# Tuning a minibinder against an SCP2 domain

The target is the SCP2 sterol-binding domain-containing protein from Anaerolinea sp.

Target sequence: MQEPEKNRITQILLQAFQPEKAGAIKAVIQVELSGMNGGNYYLRIENGHLEGGEGRVEKPHLTLVSDMQTLMDILQKKSDPMNAFFQGRLQVKG

Starting binder sequence: SELTPEQRELVAEIRRLFRRMRRRNPEHRELIAELERKFEELSPEEAKEAAELVQIAKAFIPDDGEDPLDESIKVIIVAALLAAQ

The predicted pose of the binder on its target:
Amino acid sequence: MQEPEKNRITQILLQAFQPEKAGAIKAVIQVELSGMNGGNYYLRIENGHLEGGEGRVEKPHLTLVSDMQTLMDILQKKSDPMNAFFQGRLQVKG
Amino acid sequence: SELTPEQRELVAEIRRLFRRMRRRNPEHRELIAELERKFEELSPEEAKEAAELVQIAKAFIPDDGEDPLDESIKVIIVAALLAAQ
């Protein structure tokens, strides 16, 4: 069974992940992307494995809220995450 | 539970990052100082959670950049979020 098509943010994070640095930590990160091409996505980290998927999870350890362009600009190092955070373009919730 | 030596080093890294951010962002100095205060008010258990999230964030950041701590800005956001809980 083929995995569902992943959005670009999830693809970048899946490719960047370095399992050896995560140790045995378990975490779930929710990503909420606003706008026309947005959606809800999650990253699940467990014992050095990273899984990405679509949808909402009930109790994520962290929720990132942004539009697609803001988060893409941050991940591509075109924009300062601190400026986006202070301007409210990127929200971080626990 | 006590912080491990590795977790204590991660906390020290976050403190250094806050100092650098204040120098680089004078227009946001007061907001950054408030985040620092909230970080320092964390209980030992909350500090452990912050260190674990920092470790996760570092798993997405290359070690060999010119300033790898600048690539840990997501870590500061995570630490500030934990302080708000």
């Amino acid at each position: 069974m083929q995995e569902p098509e992943k959005n670009r943010i999830t693809q970048i994070l899946l490719q960047a992940f370095q399992p050896e640095k995560a140790g045995a930590i378990k975490a779930v990160i929710q990503v909420e992307l606003s706008g026309m091409n947005g959606g809800n996505y999650y990253l699940r980290i467990e014992n050095g494995h990273l899984e990405g998927g679509e949808g909402r999870v009930e109790k994520p350890h962290l929720t990132l809220v942004s539009d697609m362009q803001t988060l893409m600009d941050i991940l591509q190092k075109k924009s300062d995450p601190m400026n986006a955070f202070f301007q409210g373009r990127l929200q971080v919730k626990g | 539970s006590e912080l491990t030596p590795e977790q204590r080093e991660l906390v020290a890294e976050i403190r250094r990052l806050f100092r650098r951010m204040r120098r680089r962002n004078p227009e946001h100095r007061e907001l950054i100082a408030e985040l620092e205060r909230k970080f320092e008010e964390l209980s030992p258990e909350e500090a452990k959670e912050a260190a674990e999230l920092v470790q996760i964030a570092k798993a997405f950041i290359p070690d060999d950049g010119e300033d790898p701590l600048d690539e840990s800005i997501k870590v500061i956001i995570v630490a500030a979020l934990l302080a708000a809980q």

Every structure and binding effect described here is computed, not measured.

## 1. E52L

Problem: Is E52L a predicted improvement or a regression in binding?

Solution: An improvement, and it becomes the running best. In the binder's third helix, E52 rests against target I25, whereas leucine only grazes target I25 and H61. Elsewhere, binder F60 gains target I29 and I45, and binder D67 forms a salt bridge with target K77. The benefit may therefore be indirect, perhaps from removing a charge beside a hydrophobic patch.

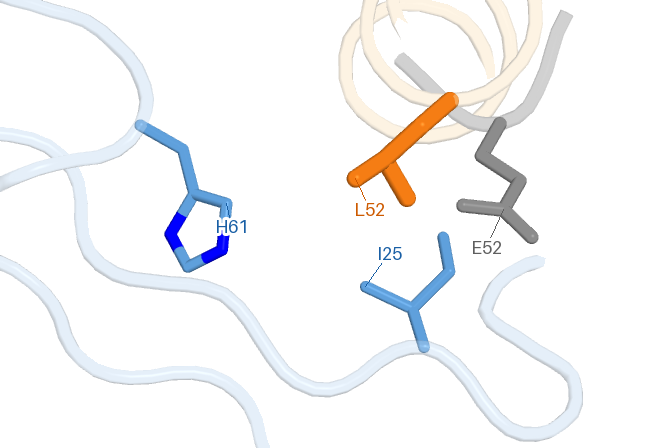
E52L near target I25 and H61, with the old side chain gray, the new one orange and target residues blue. Dashes in these pictures mark polar contacts in a single prediction; the description keeps to bonds found in a majority of the models.

## 2. L69A

Problem: Does L69A strengthen the binder's modelled hold on the target?

Solution: No, it stays roughly where it was. In the fourth helix, leucine meets target K77, D80 and P81. Alanine keeps K77 and P81, suggesting that leucine's bulk adds little.

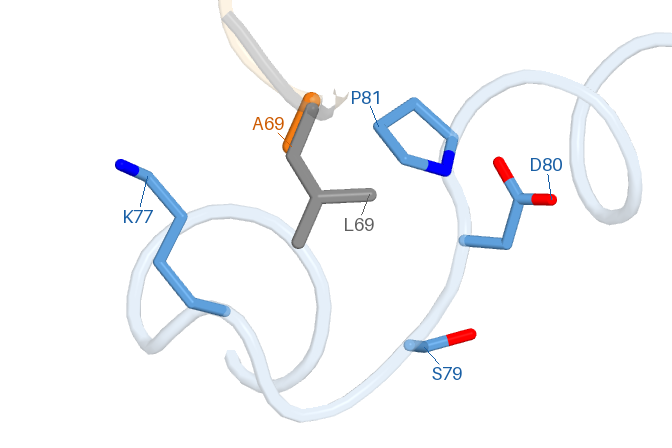
L69A beside target K77, D80 and P81.

## 3. L69I

Problem: How does L69I stack up against the running best on predicted binding?

Solution: Roughly level. Isoleucine keeps target K77 and P81 and trades D80 for S79. Reshaping the hydrocarbon seems to matter little, and leucine stays.

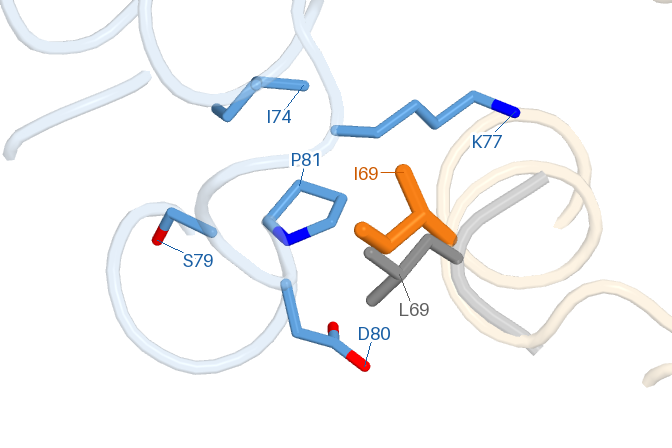
L69I beside target K77, S79, D80 and P81.

## 4. L69H

Problem: Is L69H expected to enhance or reduce affinity?

Solution: To enhance it, so the mutation is carried forward. Histidine retains target K77 and P81, gives up D80, and settles against target I74, hydrogen bonding to its backbone. A compact polar ring may suit this spot because it can both pack and reach that backbone.

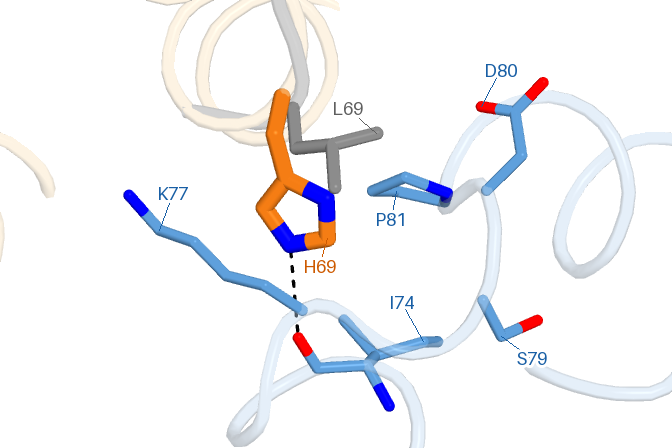
L69H with target I74, K77 and P81.

## 5. L52A+F60L+P62R

Problem: Compared with the running best, does L52A+F60L+P62R improve predicted binding?

Solution: No, it declines sharply. Binder F60, ending the third helix, fills a hydrophobic pocket of target L13, F17, I29, I45 and L50; leucine reaches only I45 and L50. Binder A52 just skims target I25, and loop position 62 makes little contact with either side chain. Backbone hydrogen bonds from binder A59 to target Q18 and binder I61 to target K21 also disappear. The underfilled pocket is a plausible cause, though the mutations cannot be separated here.

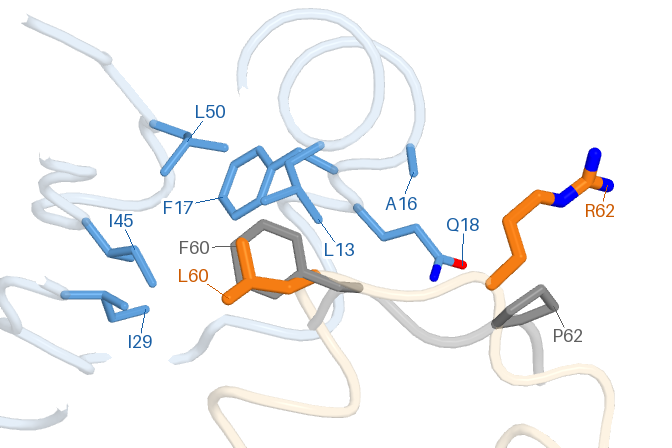
F60L and P62R amid target L13, F17, Q18, I29, I45 and L50.

## 6. I73L

Problem: Is I73L an improvement or a regression in computed binding?

Solution: Neither; it performs on par. Both side chains lie against target P81 from the fourth helix, so either hydrophobic shape appears adequate. Isoleucine remains.

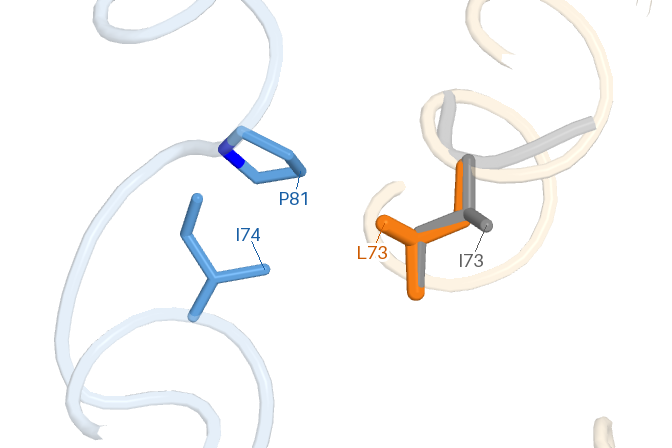
I73L near target I74 and P81.

## 7. L31R+I32M+I56S

Problem: Does L31R+I32M+I56S strengthen predicted binding?

Solution: No, it gets weaker. In the second helix, binder R31 still meets target F86, and binder M32 keeps target M82 and F86. In the third, I56 covers target strand residues A27 and I29, which small, polar serine largely abandons. Binder F60 also loses target I29. That points toward I56S without isolating it.

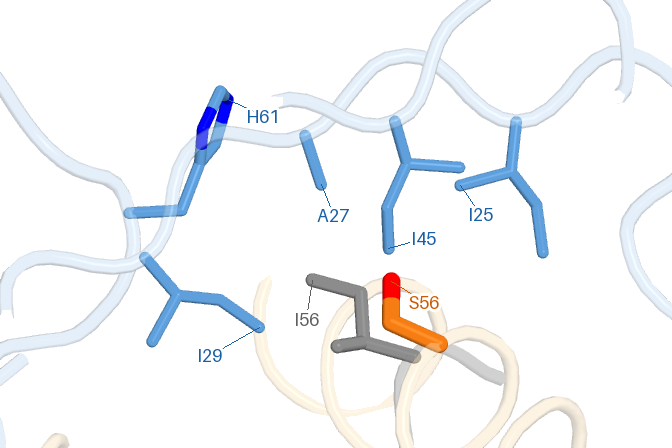
I56S near target I25, A27 and I29.

## 8. D63K

Problem: Where does D63K stand against the running best on modelled binding?

Solution: Behind it. Binder loop residue D63 lies against target K21, with which it forms a salt bridge in the starting design. Lysine finds no lasting partner, probably because the two positive charges repel. Farther away, binder I32 loses target M82 and binder L35 loses target F86.

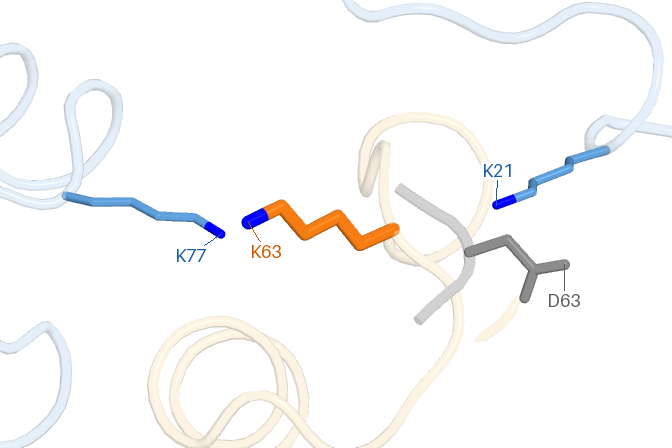
D63K with target K21 and K77.

## 9. D70N

Problem: Is D70N expected to raise or lower affinity?

Solution: Neither, and it is not adopted here. In the fourth helix, D70 forms a salt bridge with target K77, which neutral asparagine only brushes. The bridge seems dispensable, perhaps because water competes for surface charges.

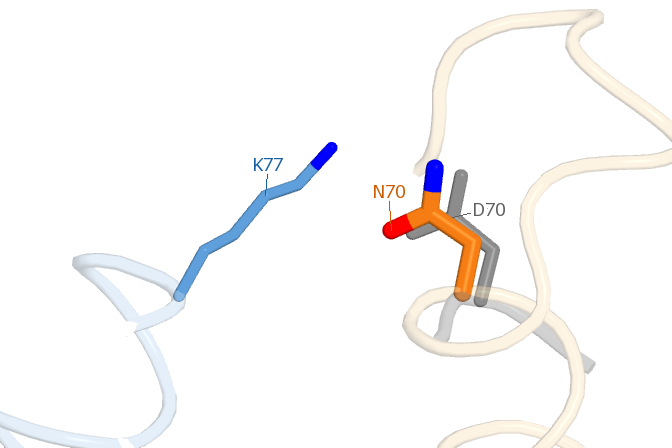
D70N beside target K77.

## 10. F60M

Problem: Does F60M have better predicted binding than the running best?

Solution: No, binding declines. Methionine retains target L13, F17 and L50 but misses I29 and I45, and a backbone hydrogen bond from binder A59 to target Q18 goes. A flexible chain apparently fills this pocket less well than a broad ring.

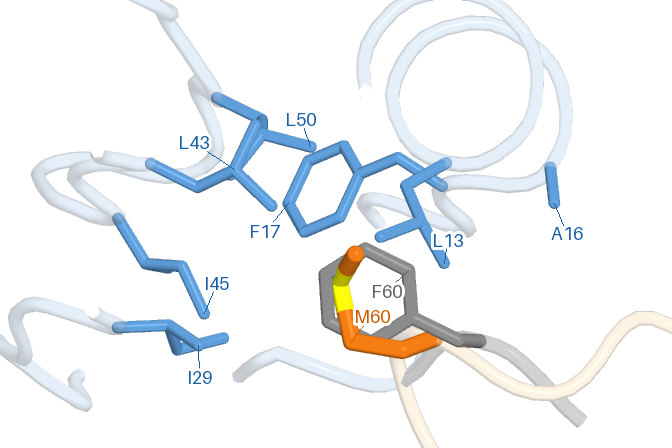
F60M among target L13, F17, I29, I45 and L50.

## 11. F60I

Problem: In predicted binding, is F60I an improvement or a regression?

Solution: A regression. The shorter, branched isoleucine makes only glancing contact with the pocket that phenylalanine fills. Backbone hydrogen bonds from binder A59 to target Q18 and binder I61 to target K21 are lost too. Hydrophobicity alone seems insufficient, and the ring may also help seat the neighbouring backbone.

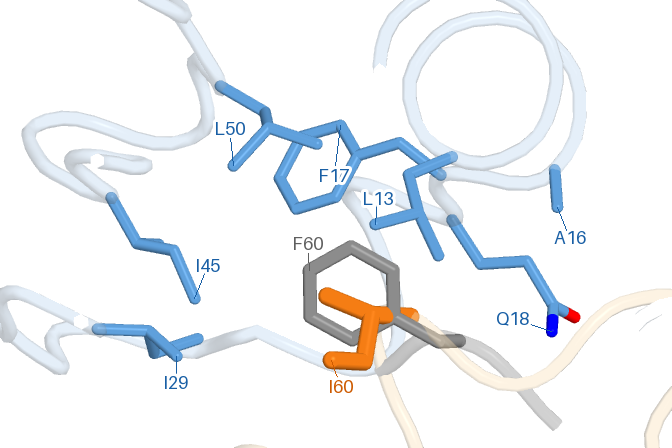
F60I among target L13, A16, F17, I29 and I45.

## 12. H69Q+I76V+A79R

Problem: Does H69Q+I76V+A79R tighten the binder's modelled grip?

Solution: No, it becomes much weaker. In the running best's fourth helix, H69 bonds to the backbone of target I74, I76 meets target F85 and V92, and A79 touches target F85. None of the replacements keeps a stable contact. This face of the helix seems to disengage, but no single mutation can be blamed.

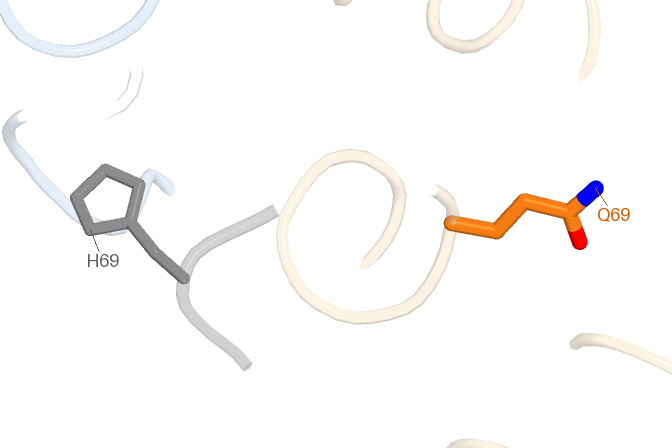
H69Q, with the old binder laid onto the new pose and no target residue close enough to draw.

## 13. Q55E

Problem: How does Q55E compare with the running best on computed binding?

Solution: Roughly level, so glutamine stays. Both residues lean on target I25 from the third helix. Their similar shapes presumably preserve that contact despite the added charge.

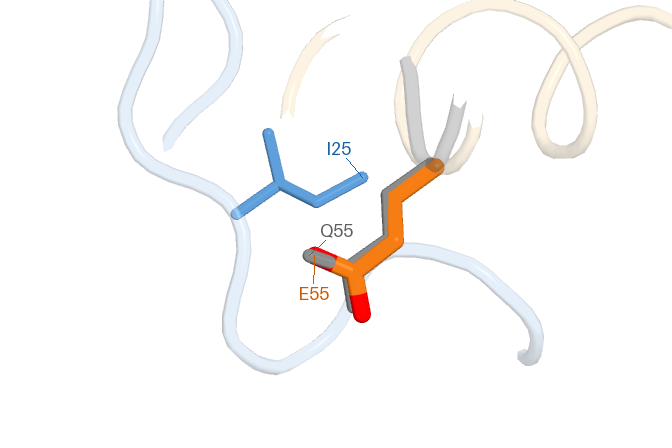
Q55E beside target I25.

## 14. H28F+L31Q+D70N

Problem: Is H28F+L31Q+D70N expected to enhance or reduce affinity?

Solution: To enhance it, and all three mutations enter the running best. Binder loop residue H28 touches target N83 and F86; phenylalanine keeps these and adds M82, a natural partner for a nonpolar ring. Binder Q31 meets target F86 as leucine did, while binder N70 gives up the salt bridge to target K77. Since D70N alone is neutral, the gain probably involves H28F, L31Q or both.

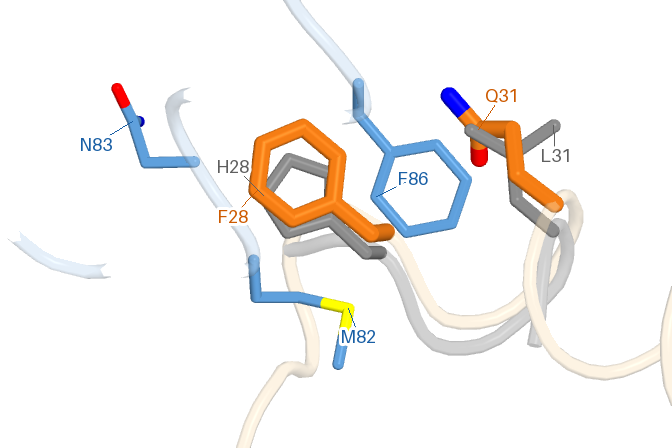
H28F and L31Q with target M82, N83 and F86.

## 15. H69Y

Problem: Relative to the running best, does H69Y improve predicted binding?

Solution: No, it declines. Tyrosine keeps histidine's contacts with target I74, K77 and P81, including the hydrogen bond, and also bonds to the backbone of target S79. These contacts do not explain the decline, and they show that hydrogen bonding alone cannot account for histidine's advantage.

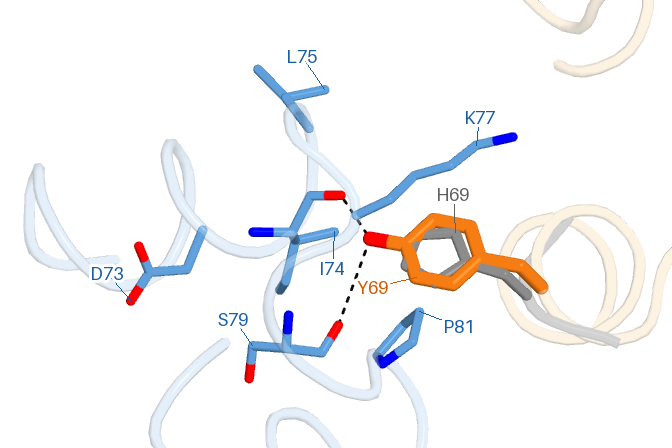
H69Y with target I74, K77, S79 and P81.

## 16. A59T

Problem: Is A59T a modelled improvement or a regression in binding?

Solution: Neither, so alanine stays. Late in the third helix, threonine preserves the contact with target F17 and the backbone hydrogen bonds to target Q18, and adds target K21 and A22. The position probably works mainly through its backbone.

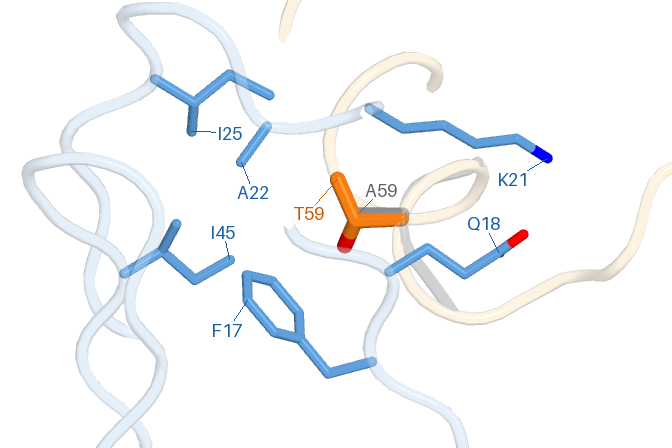
A59T with target F17, Q18, K21 and A22.

## 17. A79I

Problem: Does A79I strengthen predicted binding?

Solution: No, it stays about the same, and alanine is kept. Both side chains touch target F85 from the fourth helix, and the extra bulk finds no new partner.

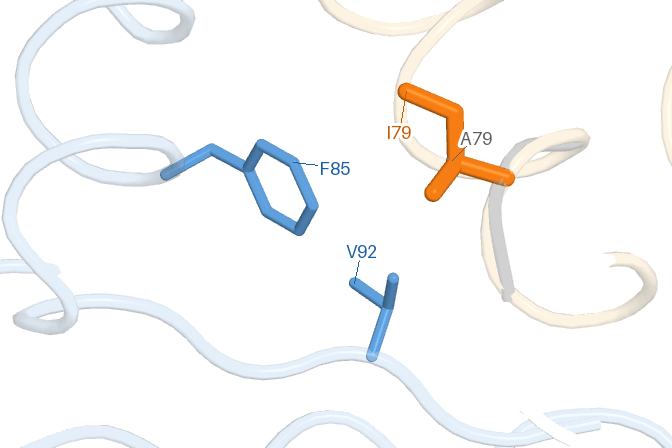
A79I near target F85 and V92.

## What this target wants from a binder

The best design carries H28F+L31Q+E52L+L69H+D70N and is predicted to bind far better than the start, with a confidently modelled interface.

Final binder sequence: SELTPEQRELVAEIRRLFRRMRRRNPEFREQIAELERKFEELSPEEAKEAALLVQIAKAFIPDDGEDPHNESIKVIIVAALLAAQ

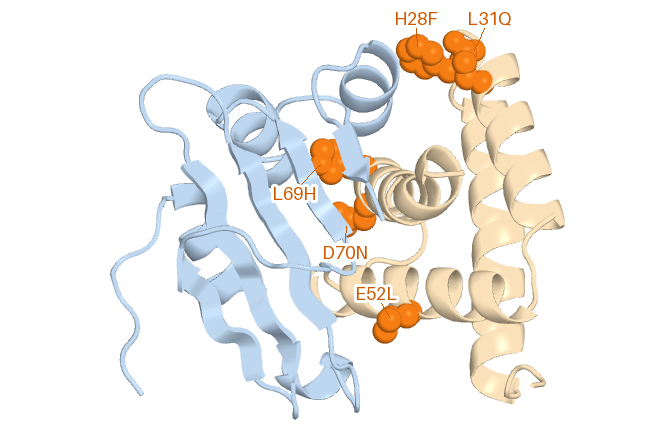
The final complex, with the target pale blue, the binder pale orange and side chains that differ from the start as orange spheres.

The predictions favor phenylalanine at binder position 60, filling the pocket of target L13, F17, I29, I45 and L50. Beside it, the backbone of binder residues 58, 59 and 61 hydrogen bonds to target Q18, with 61 also reaching K21. Leucine is preferred over glutamate at binder position 52, near target I25, and binder I56 covers target A27 and I29.

On the target's M82 and F86 patch, the favored design places F28, Q31, I32 and L35, though their separate contributions are unresolved. Along the binder's fourth helix, histidine is the best residue tried at 69, against target I74, K77 and P81, while binder I76 meets target P81, F85 and V92. Binder positions 55, 59, 70, 73 and 79 tolerate the modest single swaps tried.

The predictions argue against methionine or isoleucine at binder position 60, tyrosine at 69, and lysine at 63 facing target K21. Shrinking binder residue 56 or 76, or placing arginine at 79, also looks risky, although those changes appear only in combinations.